User: How can a nanobody grip a site where exposed nonpolar side chains sit among charges of both signs? The target is an SH3 domain-containing protein from Pseudonocardiaceae.

Target: MGTRLRKFGAGLAAFMLATTGASIFTASPAVAAVPCGPSAPDKDTRIAQTVNKDPRFPLGVQMRTGPGLNCDPIVRVPWEAWVDLNCFRRGDSVNGVTTWSAVRFAQHFGWISDYHLSGQGSNFNCG

Starting nanobody: EVQLVESGGGTVQPGGSLRLSCEVSGTTLRIDFMGWDRQAPGKQRELVATISSRGITYYADSVKGRFAISRDKDKNTVYLEMNNLKPEDTAVYYCDVDLYDAAANIELHSWGQGTQVTVSS

Expert: It has to cover nonpolar surface without leaving buried charges unpartnered. All structures and binding changes here are computed, not measured. Numbering runs sequentially along each chain, not by an antibody scheme.

User: The binder's CDR1 Phe33 rests against target Gln62, Pro73, Val75 and Arg76. Is the F33W variant worth pursuing for binding?

Expert: No, it is predicted to bind worse. Tryptophan loses the Arg76 contact, perhaps through excess bulk. The start remains the reference, our best design so far.

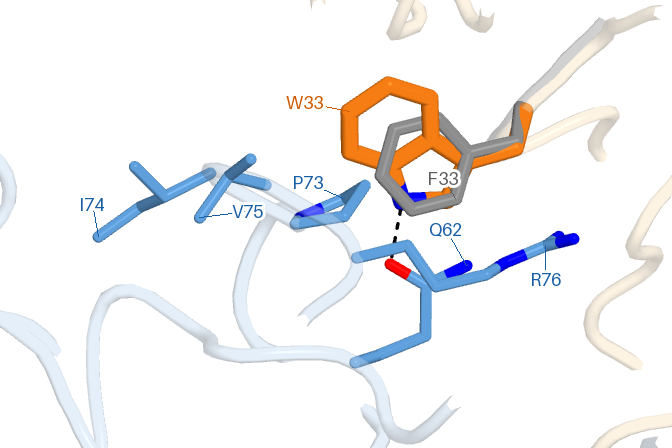
F33W beside target Gln62, Pro73 and Arg76, with the old side chain gray, the new orange and target residues blue. The close-ups each come from a single predicted structure, whose polar contacts are dashed; the text counts only contacts that most of the models share.

User: Binder Ile56 touches target Ile74, Asp96 pairs with target Arg76, and His109 meets target Phe57. Do I56V, D96Q and H109Y together cost us any binding?

Expert: No, they gain predicted binding and enter the reference. Val56 touches target Val75, Gln96 meets target Pro58 and hydrogen-bonds to Arg76, and Tyr109 covers target Phe8, Phe57 and Pro58. Broader nonpolar contact may help, but this round isolates no swap.

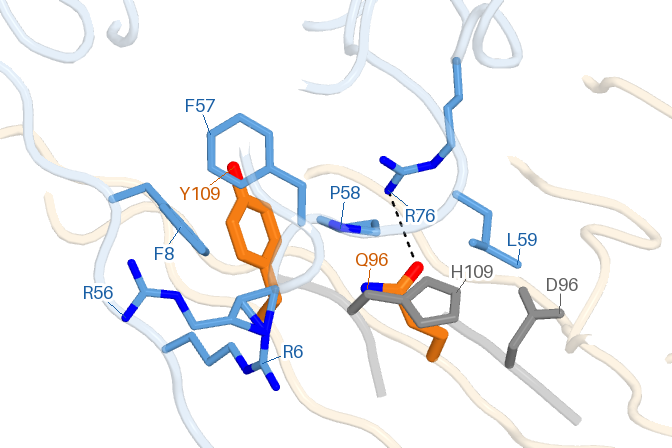
H109Y and D96Q near target Phe57, Pro58 and Arg76.

User: CDR3 Ile106 only grazes target residues 7–10 and Leu69. With I106K, is binding tightened or loosened?

Expert: Tightened, by the look of the prediction, so it stays. Lysine merely brushes Leu69, leaving the gain unexplained by contacts.

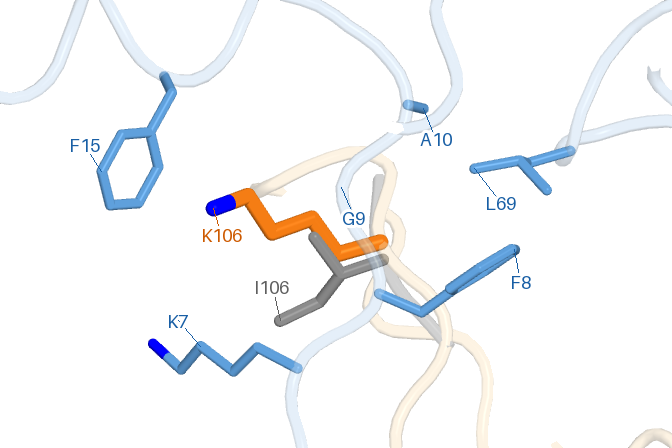
I106K with target Lys7, Phe8 and Leu69.

User: CDR3 Ala103 has no lasting target contact. Evaluate A103L against the reference.

Expert: It probably matches the reference in predicted binding, and is not kept. The pose shifts, but leucine finds no steady partner either.

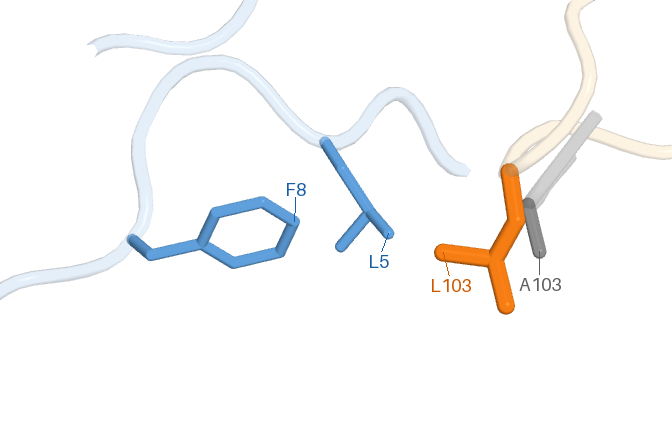
A103L with target Leu5 and Phe8.

User: Indicate whether F33A, removing the ring that meets target Gln62, Pro73, Val75 and Arg76, raises, lowers or preserves binding.

Expert: Lowers it in the model, so Phe33 stays. Alanine hardly reaches Gln62 and Arg76, and the binder shifts, suggesting an underfilled space.

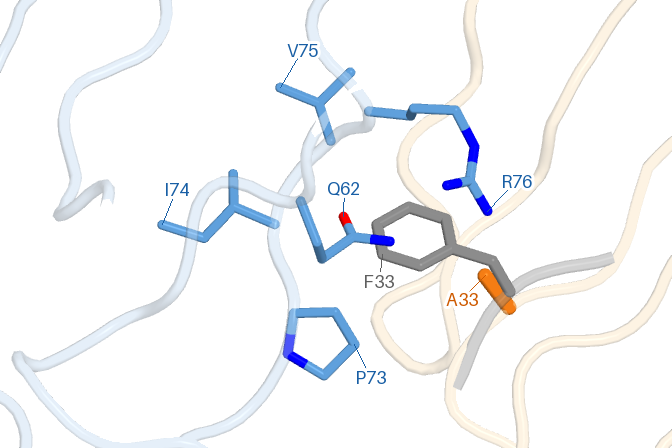
F33A facing target Gln62, Pro73, Val75 and Arg76.

User: CDR3 Gln96 lies against target Pro58. Is the Q96D reversal a poorer binder than the reference?

Expert: Yes, it is predicted to be far poorer, and is dropped. The pose moves, and aspartate only skims target Leu59 without regaining its original salt bridge. An unpaired charge may be costly here, where a neutral amide fits.

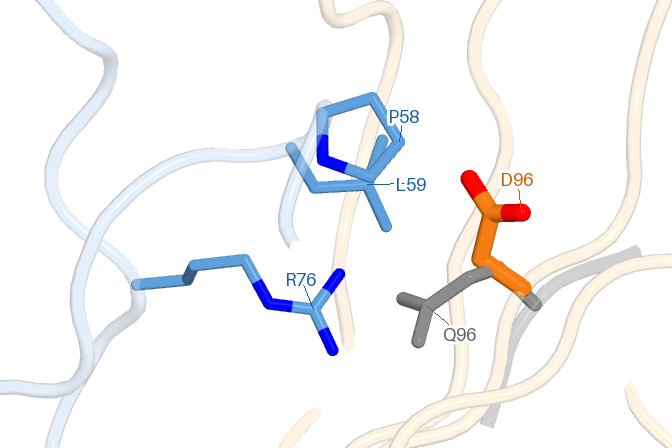
Q96D among target Pro58, Leu59 and Arg76.

User: CDR2 Tyr58 contacts target Pro78 and Phe105. Is Y58K worth pursuing for binding?

Expert: No, its computed binding is worse, so tyrosine stays. Lysine touches target Val75 instead, and binder Ser52 loses its hydrogen bond to the target's Ile74 backbone. An aromatic face likely suits the proline and phenylalanine rings better.

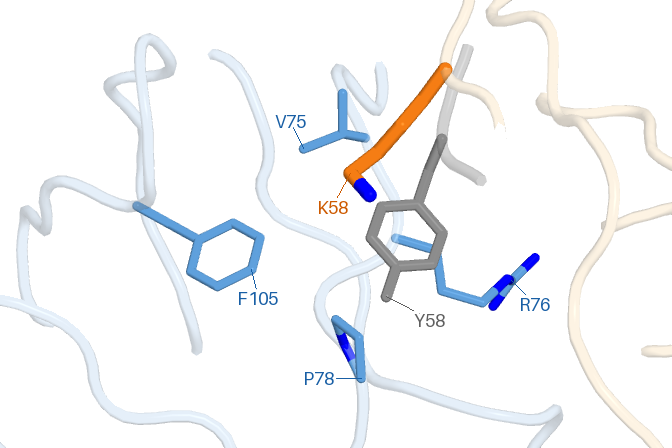
Y58K near target Val75, Pro78 and Phe105.

User: Binder Thr57 grazes target Val75, while binder Glu107 hydrogen-bonds to target Gln62 and pairs with Arg64. Do T57I and E107M cost us anything?

Expert: No, modelled binding improves, and both carry forward. Met107 trades those polar contacts for target Leu69, while Ile57 still only grazes Val75. Nonpolar contact may outweigh a salt bridge that competes with water, though either swap could be responsible.

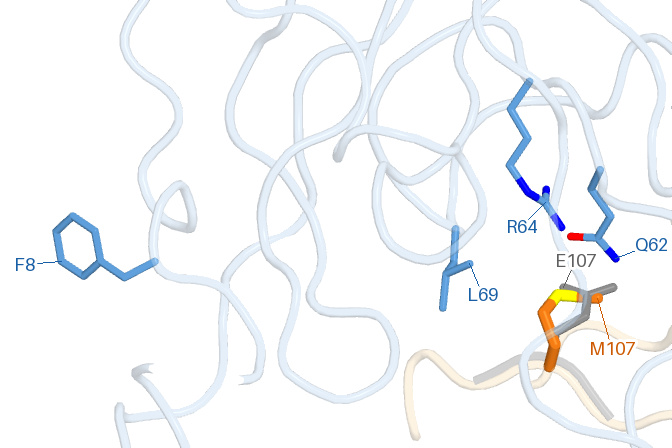
E107M beside target Gln62, Arg64 and Leu69.

User: F33Y adds a hydroxyl to the ring lying against target Gln62, Pro73, Val75 and Arg76. Is binding tightened or loosened?

Expert: Loosened, going by the prediction, so the reference stands. Tyrosine keeps those contacts and adds hydrogen bonds to the Val75 and Arg76 backbone. These may not repay the cost of fitting in the hydroxyl and stripping away its water.

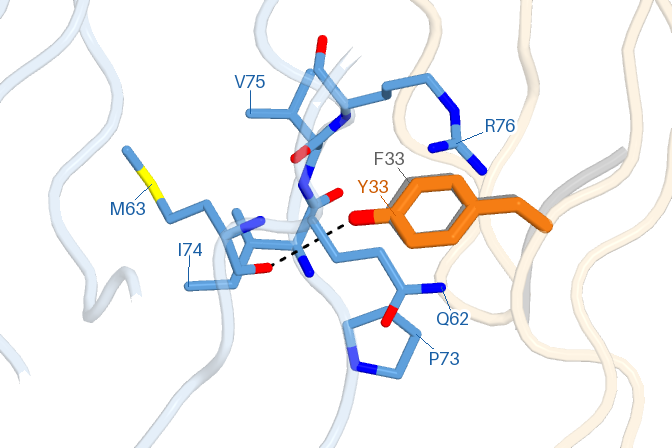
F33Y with target Gln62, Pro73, Val75 and Arg76.

User: Evaluate F33I, which puts a branched chain among the ring's same target neighbors.

Expert: It probably outperforms the reference in predicted binding, and replaces it. Isoleucine retains target Gln62, Pro73 and Arg76, while binder Asp32 gains contact with Gln62 and binder Gln96 hydrogen-bonds to Arg76. The spot seems to prefer moderate nonpolar bulk, more than alanine but less than a ring.

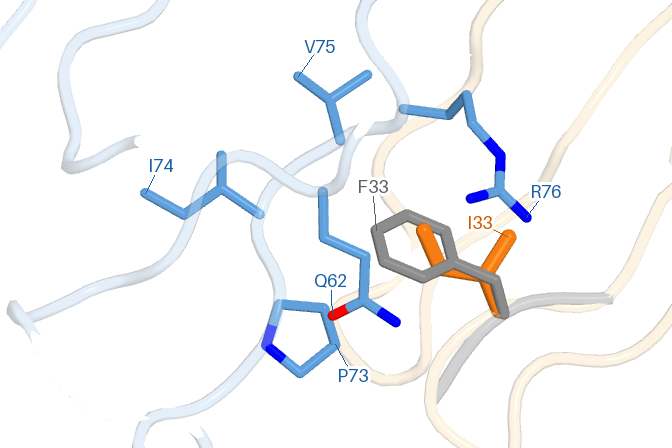
F33I amid target Gln62, Pro73 and Arg76.

User: CDR1 Asp32 pairs with target Arg64 and touches Gln62 and Pro73; binder Ile57 brushes target Val75. Indicate whether D32R with I57T raises, lowers or preserves binding.

Expert: Lowers it, as modelled, and neither is kept. Arg32 pairs with target Asp72 and bonds to the Asn70 backbone, but binder Arg30 loses its backbone hydrogen bonds. The charge reversal plausibly unsettles CDR1, though I57T may contribute.

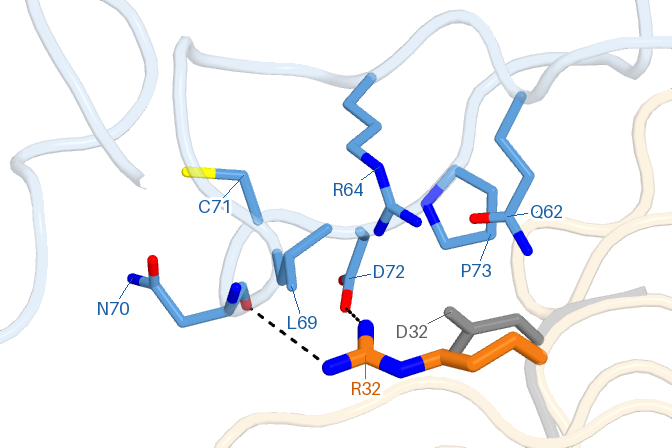
D32R near target Arg64, Asn70 and Asp72.

User: Binder Arg30 hydrogen-bonds to the backbone of target Leu69 and Asn70, binder Tyr100 leans on those residues, and binder Thr50 meets target Arg76. Is the R30K, T50V, Y100T variant a poorer binder?

Expert: Yes, far poorer by prediction, and it is discarded. No reliable pose emerges, so its contacts are unknown and no single swap can be blamed.

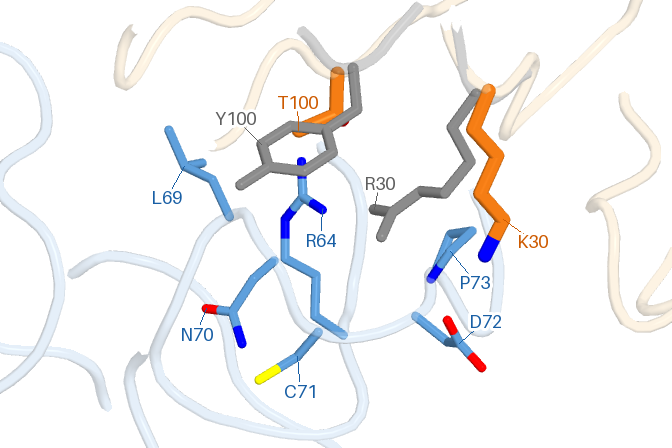
R30K and Y100T, laid onto the earlier design's pose, near target Arg64, Leu69 and Asn70.

User: CDR3 Tyr109 covers target Phe57 and Pro58. Is Y109G worth pursuing for binding?

Expert: No, it is expected to bind far worse, so tyrosine remains. Glycine scarcely reaches Phe57. Losing the ring probably uncovers this nonpolar patch and may loosen the loop.

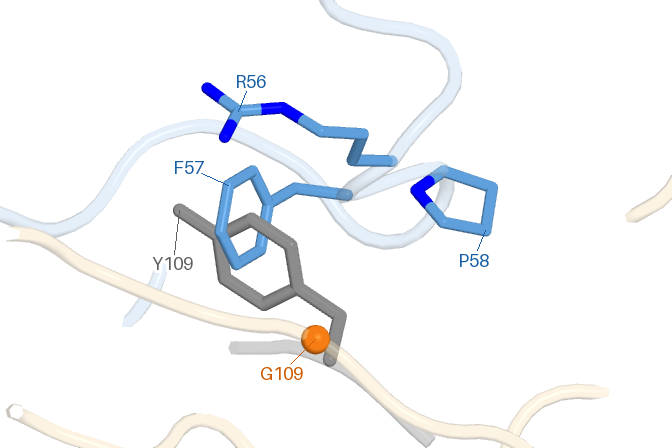
Y109G beside target Arg56, Phe57 and Pro58.

User: CDR3 Asp98 hydrogen-bonds to target Gln62 and forms a salt bridge with Arg76. Does D98G cost us anything?

Expert: Yes, much predicted binding is lost, so aspartate stays. Glycine makes neither interaction, and binder Ile33 and Trp111 lose touch with target Pro73 and Pro58, respectively. The carboxylate likely helps seat the surrounding interface.

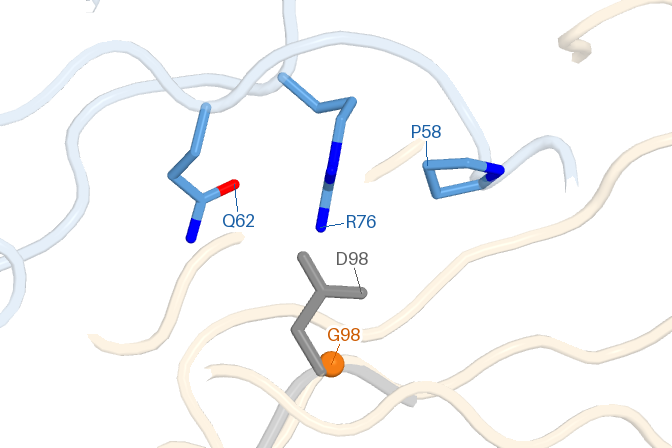
D98G with target Pro58, Gln62 and Arg76.

User: Binder Arg30 holds the target's Leu69–Asn70 backbone despite sitting near the like charge of Arg64. Binder Val56 touches target Ile74 and Val75. With R30G and V56H, is binding tightened or loosened?

Expert: Greatly loosened in the prediction, and neither is adopted. Gly30 makes no lasting contact, and His56 keeps only Ile74. Lost hydrogen bonds, poorer nonpolar fit or both could be responsible.

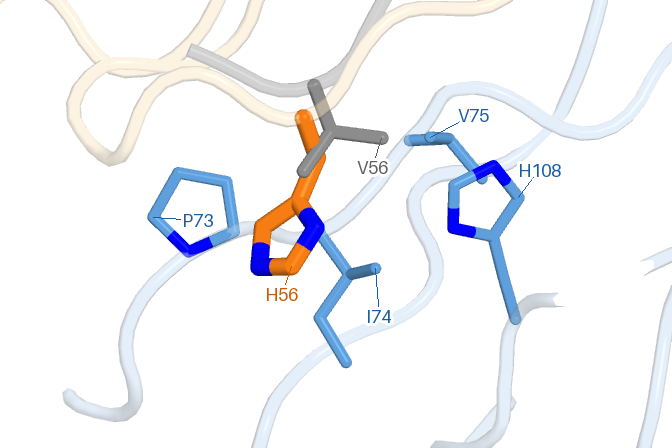
V56H near target Pro73, Ile74 and Val75.

User: Which design is best overall?

Expert: The one carrying F33I, I56V, T57I, D96Q, I106K, E107M and H109Y. It is predicted to bind far better than the start, with a confidently modelled interface.

Its sequence: EVQLVESGGGTVQPGGSLRLSCEVSGTTLRIDIMGWDRQAPGKQRELVATISSRGVIYYADSVKGRFAISRDKDKNTVYLEMNNLKPEDTAVYYCQVDLYDAAANKMLYSWGQGTQVTVSS

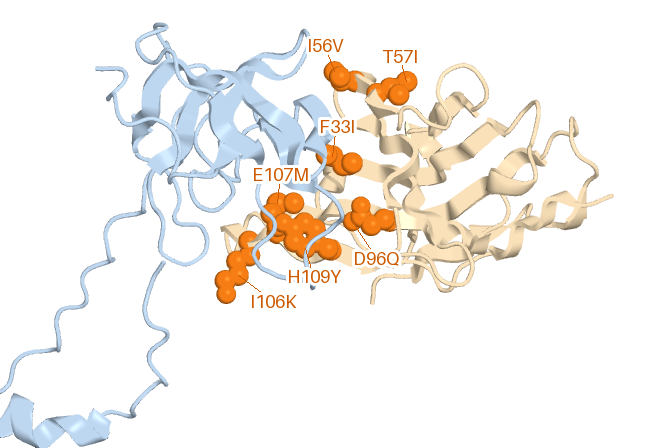
The final complex, with the target pale blue, the binder pale orange and side chains that differ from the start as orange spheres.

User: What does this target want from a binder?

Expert: The predictions favor an aromatic at binder position 109 over target Phe57 and Pro58, an acid at 98 facing target Gln62 and Arg76, and neutral glutamine at 96. They also favor a medium nonpolar side chain at 33 and tyrosine at 58, beside target Pro78. Support for binder Arg30, Asp32, Val56, Tyr100 and Met107 comes only from combined swaps, and the benefit of Lys106 is unexplained.

They disfavor alanine or larger aromatics at 33, lysine at 58, aspartate at 96, and glycine at 98 or 109.